# Remodelling a minibinder against an oomycete Mrr domain protein

The target was a restriction endonuclease type IV Mrr domain-containing protein from Oomycota.

Target sequence, possibly a single domain: MLGTLRTNREKGLAFEQQVVRLMQTLNCELQATQQSRDGGIDHQGFWTLPDLEVDVVTQCKNESKPVGVHYVREFHGVLSFFPRTTMGLFASASGYSLYAQRFFLRMTHPAILCTVDTKSGRLTSFLLNDRAQTLLPKLTVGSLFVNQEHALALTYGDKILG

Starting minibinder: MSKSKPAFSLEEIVEQLVLFFAKVKRKNPNASNEGIVDPIEDGIYYVKVLLKDKKSGKSVVKEVIVDINKKEDFEKLKKFLKDARKEFLKLVK

This is the structural model for those sequences.
Amino acid sequence: MLGTLRTNREKGLAFEQQVVRLMQTLNCELQATQQSRDGGIDHQGFWTLPDLEVDVVTQCKNESKPVGVHYVREFHGVLSFFPRTTMGLFASASGYSLYAQRFFLRMTHPAILCTVDTKSGRLTSFLLNDRAQTLLPKLTVGSLFVNQEHALALTYGDKILG
Amino acid sequence: MSKSKPAFSLEEIVEQLVLFFAKVKRKNPNASNEGIVDPIEDGIYYVKVLLKDKKSGKSVVKEVIVDINKKEDFEKLKKFLKDARKEFLKLVK
């Protein structure tokens, strides 16, 4: 199988598109904010669930190392310009540092930290802070290994997402 | 043609596990749920669930084997999951 070598910018854009496709399978419609200079927002959209609809804004990082606290702190600053009913979604290709996770747990805005495997396009982690869980009270995340491949399963109430 | 007409599917096994996780978490928000589904032979799957209560550290591990060509095994799977959930919720109370 022939692979295509990519620049860091091309990898970042591909990852952003990968997040859009992934979230669409979860009934979350995201659109790239190609109008630039939107304060570090890669996508905007909405998540349609059986009993509610939540506005979503995203930021994505496709780096080889876990996302550091400074990125999560920056995202928090951007979220401060949005209503507390808007969900922040941060997507990483390589997970999050311990300090990033500590800051995330203390954030005063609803947020999700997820990790997306760039090879498969699948979720490998999906972490809600308390404010995010309040906005999505029926959301449940479970871990599965099917034929030795890890997968996360998301449900909302009795409906399986994806 | 590589496919016979089984009574249920791998997708349906996974669906039951996902719904089971939601039911456990609804009754115990501190639950940590993991599942494994591995093929043993064509149409025969090993299913394992691990339920852990993060607050107490108590856990339940249960295993079952199901054959998707046997329609009774779908009910066997559902009973297995129901029993595992009951055992876990009793253990933690």

No experiment stands behind these structures or binding outcomes; all are predictions.

## 1. N33S

The N33S mutant was set against the starting design, and its predicted binding was superior. In the binder's first strand, N33 had only grazed target S143, and the smaller serine grazed G142 and S143. Such faint contacts did not explain the gain. This mutant became the parent.

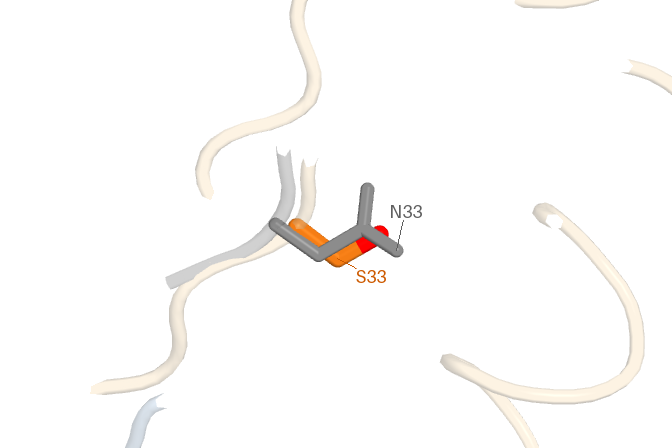
N33S, with the old side chain gray and the new one orange; target residues, blue in other close-ups, are too distant to be drawn. These views use one predicted model apiece and draw its polar contacts as dashes; some don't hold up in repeat predictions, and the text doesn't count them.

## 2. I36Y and V37P

After I36Y and V37P, the binder was predicted to hold the target more loosely than the parent did. In the first strand, V37 had made backbone hydrogen bonds with target F145 and N147. Proline, which has no amide hydrogen and fits poorly in a sheet, lost them and simply rested against target V146. Binder L10 and P39 also lost their contacts.

Tyrosine lay against target F145 more fully than isoleucine had, and binder S33 gained a backbone bond to target S143, but the broken strand pairing probably outweighed both. The parent was kept.

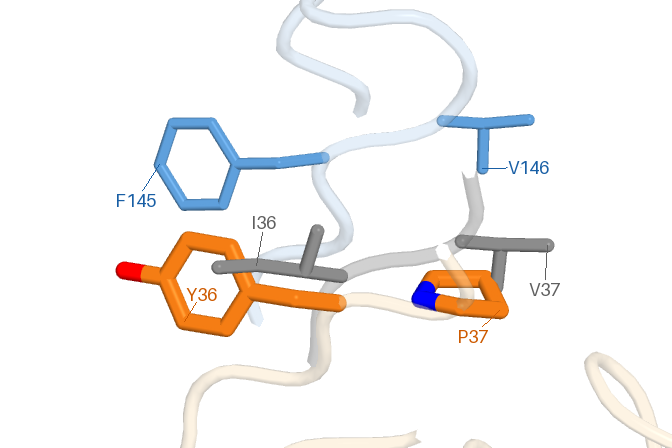
V37P and I36Y beside target F145 and V146.

## 3. V18T and K93R

Judged against the parent, V18T with K93R conferred improved predicted binding. Threonine, similar in shape to valine but carrying a hydroxyl, kept the first helix's contacts with target A153 and I160. Position 93, at the binder's C terminus, made no lasting contact as either residue.

Elsewhere, binder F21 reached target A153, while binder S33 formed a backbone bond with target S143 and binder E34 leaned on that same serine. Threonine may have let the helix and strand settle differently, although neither replacement was tested alone. Both were carried forward.

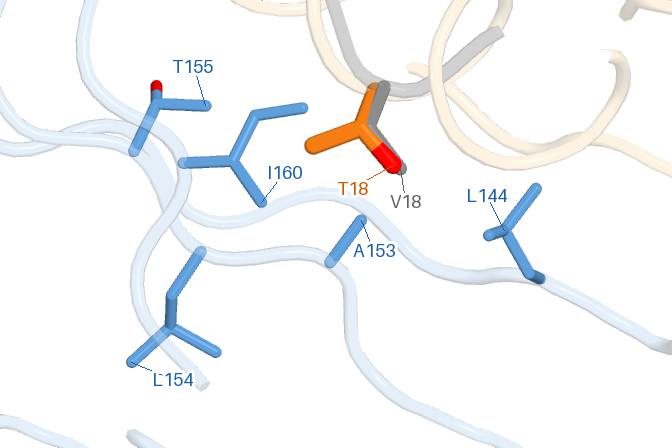
V18T among target L144, A153, L154, T155 and I160.

## 4. L10S

Given L10S, the mutant was expected to roughly equal the parent in binding. Leucine, near the start of the binder's first helix, had rested on target V146, and the short, polar serine gave up that contact. This hydrophobic pairing apparently contributed little. The parent retained L10.

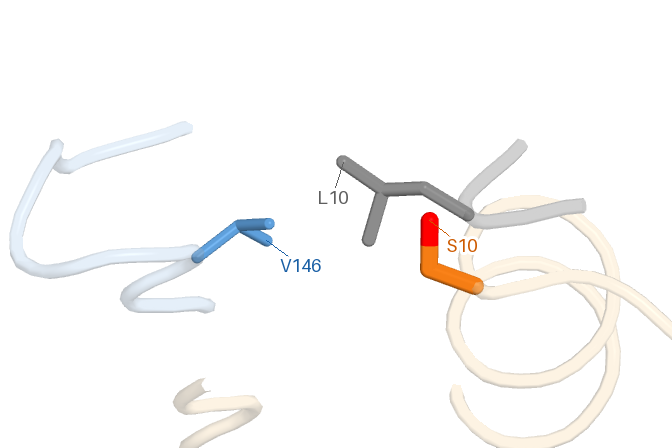
L10S with target V146.

## 5. K25R, G35A and I36F

Together, K25R, G35A and I36F were favorable for predicted binding. On the first helix, lysine had lain against target T140. Arginine kept that contact, reached target Q133 and hydrogen-bonded to the backbone of P137, a job suited to its long side chain and guanidinium donors.

In the binder's strand, alanine preserved glycine's backbone bonds with target S143 and F145, perhaps with less flexibility. Phenylalanine turned a glancing contact with F145 into aromatic packing. Binder F21 also gained target S143, while binder A22 and E34 eased away from T155 and S143, respectively. This comparison could not divide the credit, and all three replacements entered the parent.

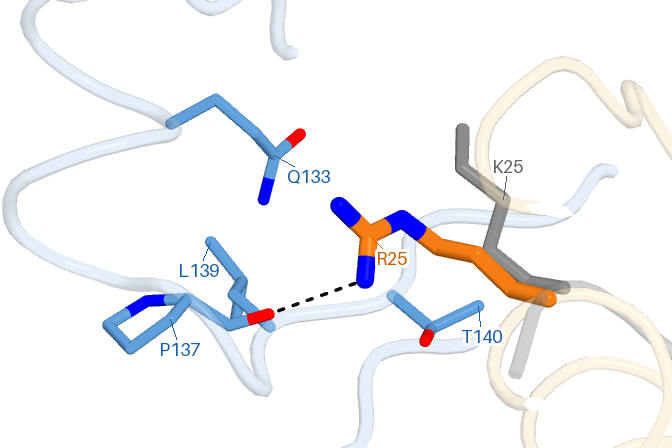
K25R near target Q133, P137, L139 and T140.

## 6. F36I and D38N

When the mutant carrying F36I and D38N was compared with the parent, its computed binding was inferior. Isoleucine still lay against target F145, and binder residue 38, further along the strand, only skimmed target N147 and Q148 whether charged or neutral. Binder E34 even gained contact with F145.

The contacts therefore offered no clear cause. An aromatic ring may cover F145 better than isoleucine does, but the lost charge could also have mattered. Neither replacement was kept.

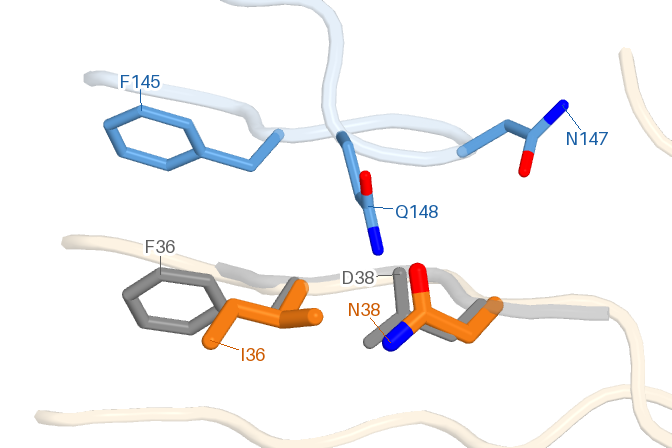
D38N and F36I alongside target F145, N147 and Q148.

## 7. T18S, L19Q and V37L

After T18S, L19Q and V37L, the binder's modelled grip was far looser than the parent's. On the helix, serine lacked threonine's methyl group and lost target A153, though it still met I160. Glutamine gave up leucine's contact with I160 and merely brushed target D158.

In the strand, L37 maintained the backbone bonds to target F145 and N147. Binder L10 lost target V146, while binder R25 gained a hydrogen bond to Q133 and binder E34 a contact with S143. Poorer nonpolar cover over A153 and I160 seemed the likeliest cause, although no replacement was isolated. The parent stood.

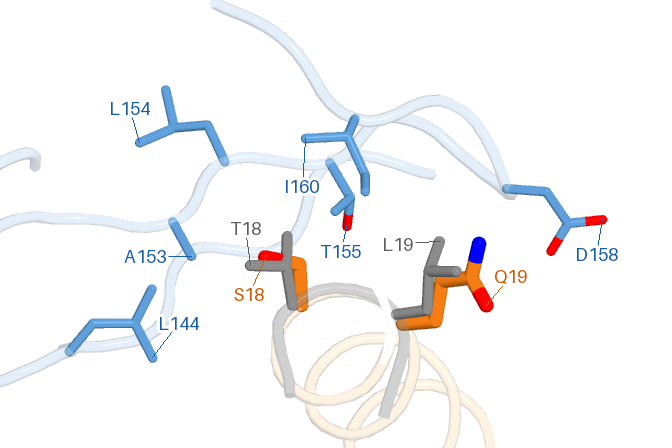
T18S and L19Q with target L144, A153, L154, T155, D158 and I160.

## 8. V60L

Relative to the parent, V60L conferred no appreciable change in predicted binding. Neither valine nor leucine engaged the target from this position in the binder's third strand, which probably explained why the extra carbon mattered so little. V60 stayed.

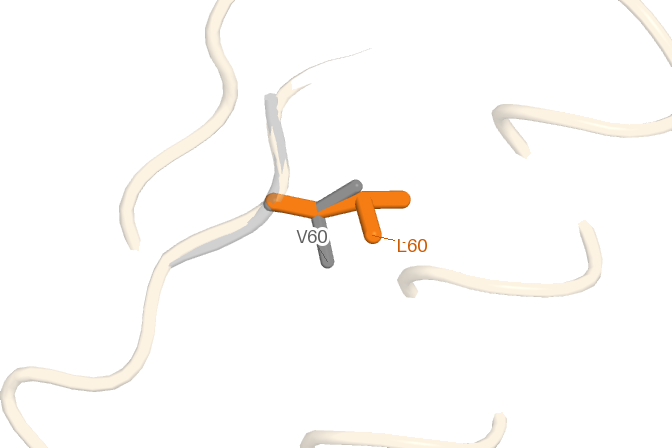
V60L, with no target residue near enough to be drawn.

## 9. A22E, E34R and F36L

With A22E, E34R and F36L, the mutant was expected to fall far short of the parent in binding. On the helix, alanine had sat lightly by target T140, T155 and G157. Glutamate pressed against the latter two, and the salt bridge between binder R26 and target D158 disappeared. A new carboxylate near that acidic loop may have been unwelcome.

In the strand, arginine made firmer contact with target S143 than glutamate had, and leucine still met F145, though without an aromatic ring. Any of the three could have contributed, and none was retained.

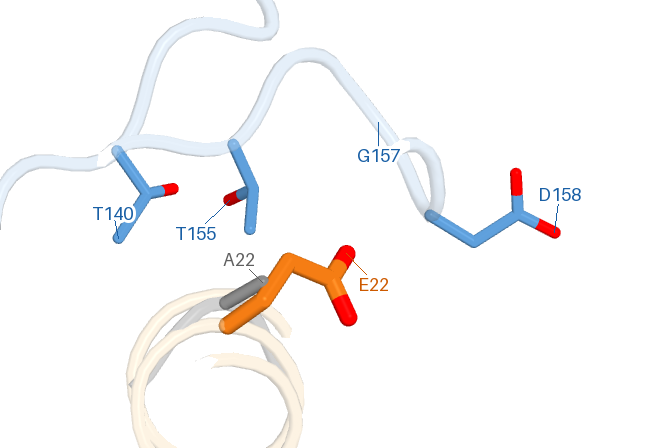
A22E beside target T140, T155, G157 and D158.

## 10. V14M, R25S and D38L

The combination of V14M, R25S and D38L was strongly unfavorable for predicted binding. Serine still touched target T140 but lost arginine's reach to Q133 and the P137 backbone, a plausible source of the decline.

Earlier in the helix, methionine settled against target L144 and V146, which valine had only skimmed, yet this did not rescue the mutant. Leucine at binder position 38 brushed only target N147, so its hydrophobic surface found little to cover. The parent was unchanged.

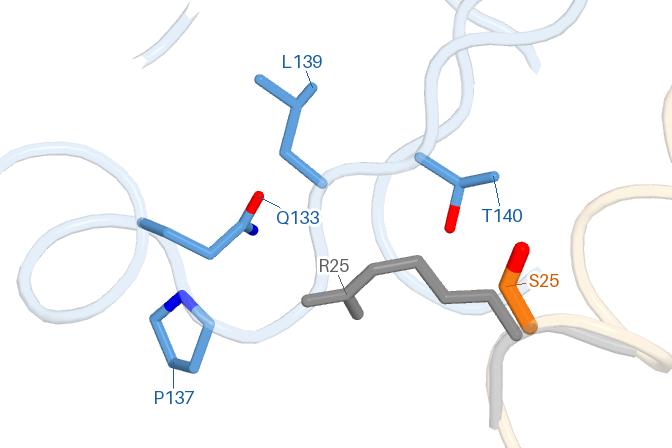
R25S near target Q133, P137, L139 and T140.

## 11. T18I

Set against the parent, the T18I mutant showed inferior predicted binding. Isoleucine kept the helix's contacts with target A153 and I160 and added L144, so lost contact was not the explanation. The site may prefer a side chain of threonine's size, or its hydroxyl, to extra hydrophobic bulk. T18 was kept.

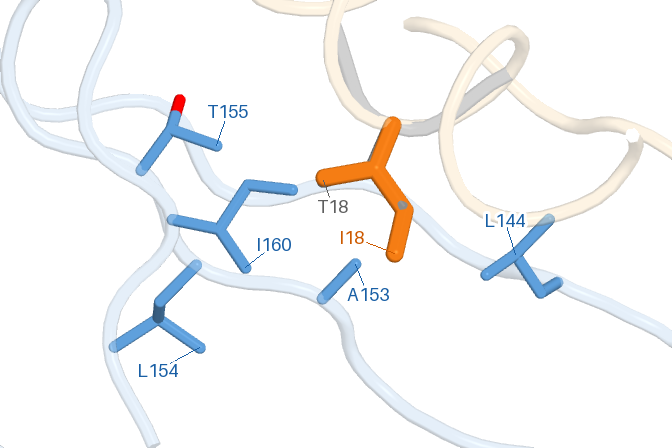
T18I among target L144, A153, L154, T155 and I160.

## 12. A35R

After A35R, the binder was predicted to hold on much more loosely than the parent. Arginine kept the strand's backbone pairing with target F145 but lost it with S143, although it still hydrogen-bonded to that residue's backbone.

It also lay across target L144, while binder F21 lost S143, L144 and A153 and met T140 instead. The long side chain seemed to have pushed F21 from its hydrophobic seat. A new bond from binder D38 to the target's Q148 backbone did not compensate, and A35 remained.

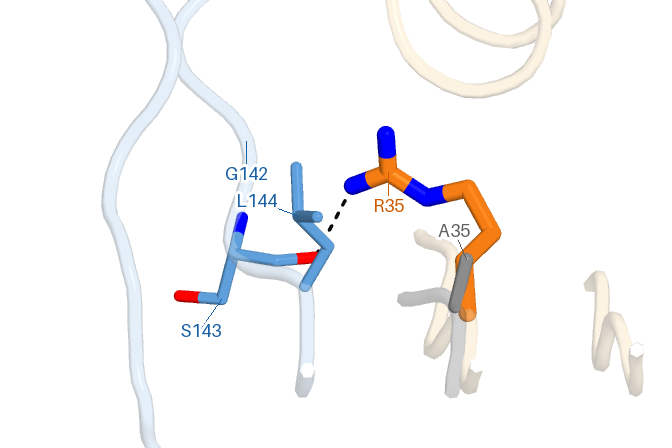
A35R with target G142, S143 and L144.

## 13. E34G, A35T and F36M

Judged against the parent, E34G, A35T and F36M conferred greatly diminished predicted binding. The mutant could not be placed reliably on the target, so its contacts were unknown. In the parent, this stretch paired with target S143 and F145 and laid a ring against the latter. A flexible glycine, a branched threonine and the loss of that ring may together have unsettled the strand. None was adopted.

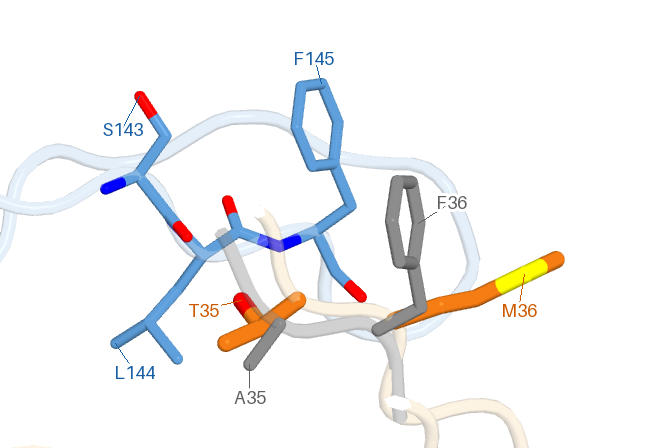
F36M and A35T, with the mutant laid onto the parent's pose, beside target S143, L144 and F145.

## 14. R25M

Given R25M, the mutant was expected to bind less well than the parent. Methionine lay against target T140 and V141, and binder A22 regained target T155, but the Q133 contact and the hydrogen bond to P137 were gone. Since methionine is long but has no side-chain donor, this single replacement suggested that arginine's polar tip mattered. R25 was retained.

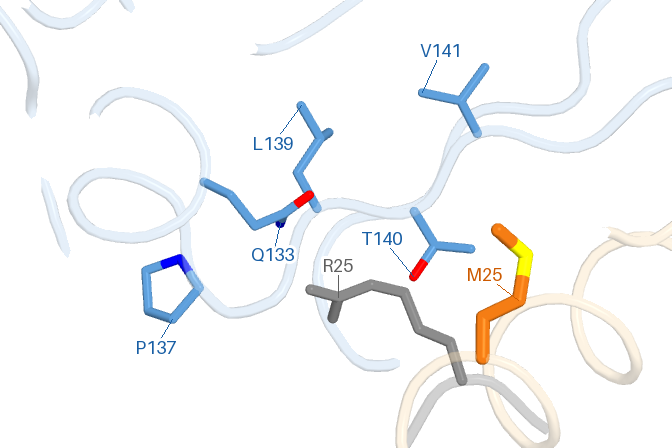
R25M near target Q133, P137, L139, T140 and V141.

## 15. L10V, A22S and R26E

Taken together, L10V, A22S and R26E were about neutral for predicted binding. All lay on the first helix. Valine scarcely reached target V146, where leucine had rested, and glutamate lost arginine's salt bridge with target D158. Serine added a hydrogen bond to the target's G157 backbone. Either that bond offset the losses or the lost contacts were worth little. The parent was kept.

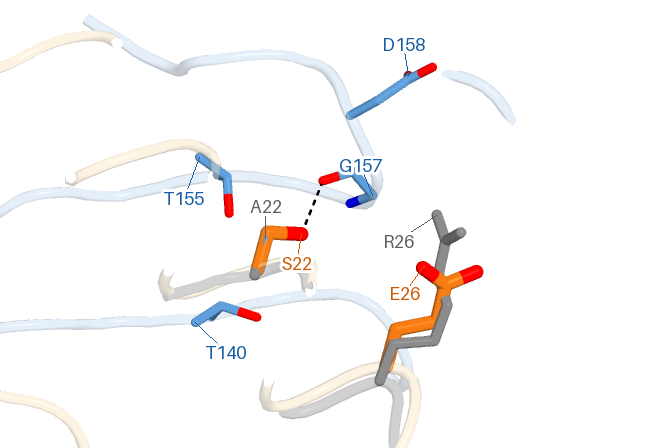
A22S and R26E beside target T140, T155, G157 and D158.

## The resulting design

The best design was mutant 5, carrying V18T, K25R, N33S, G35A, I36F and K93R. Its predicted binding was far better than the starting design's, and its interface was modelled with confidence.

Final sequence: MSKSKPAFSLEEIVEQLTLFFAKVRRKNPNASSEAFVDPIEDGIYYVKVLLKDKKSGKSVVKEVIVDINKKEDFEKLKKFLKDARKEFLKLVR

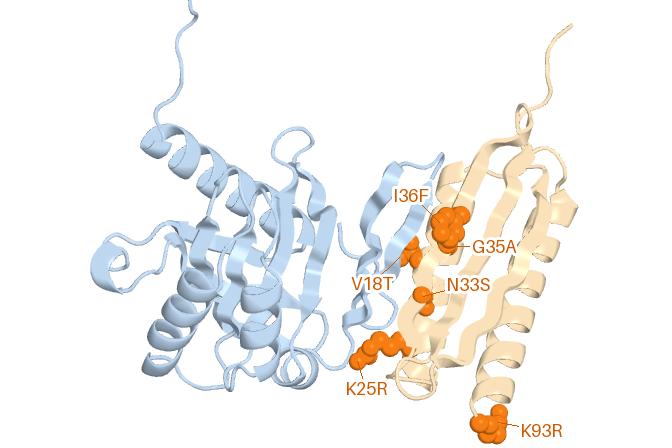
The final complex, with the target pale blue, the binder pale orange and side chains that differ from the start as orange spheres.

## What this target wants

The predictions favored a binder strand whose backbone at positions 33, 35 and 37 paired with target S143, F145 and N147. Serine suited position 33, and the best combination had a small alanine at 35, phenylalanine at 36 against target F145, and valine at 37.

Alongside it, they favored a helix covering target L144, A153 and I160 with hydrophobic L17, L19 and F21 and a compact threonine at 18. Arginine was preferred at binder position 25, where it reached target Q133 and the P137 backbone. Binder L10 was dispensable, and the R26 salt bridge could go in a mutant that also carried S22.

The predictions argued directly against arginine at binder position 35, isoleucine at 18 and methionine at 25, even though each added contacts. Combined replacements warned, less certainly, against proline at 37, serine at 18 or 25, a polar residue at 19, an acid at 22 and loss of the ring at 36.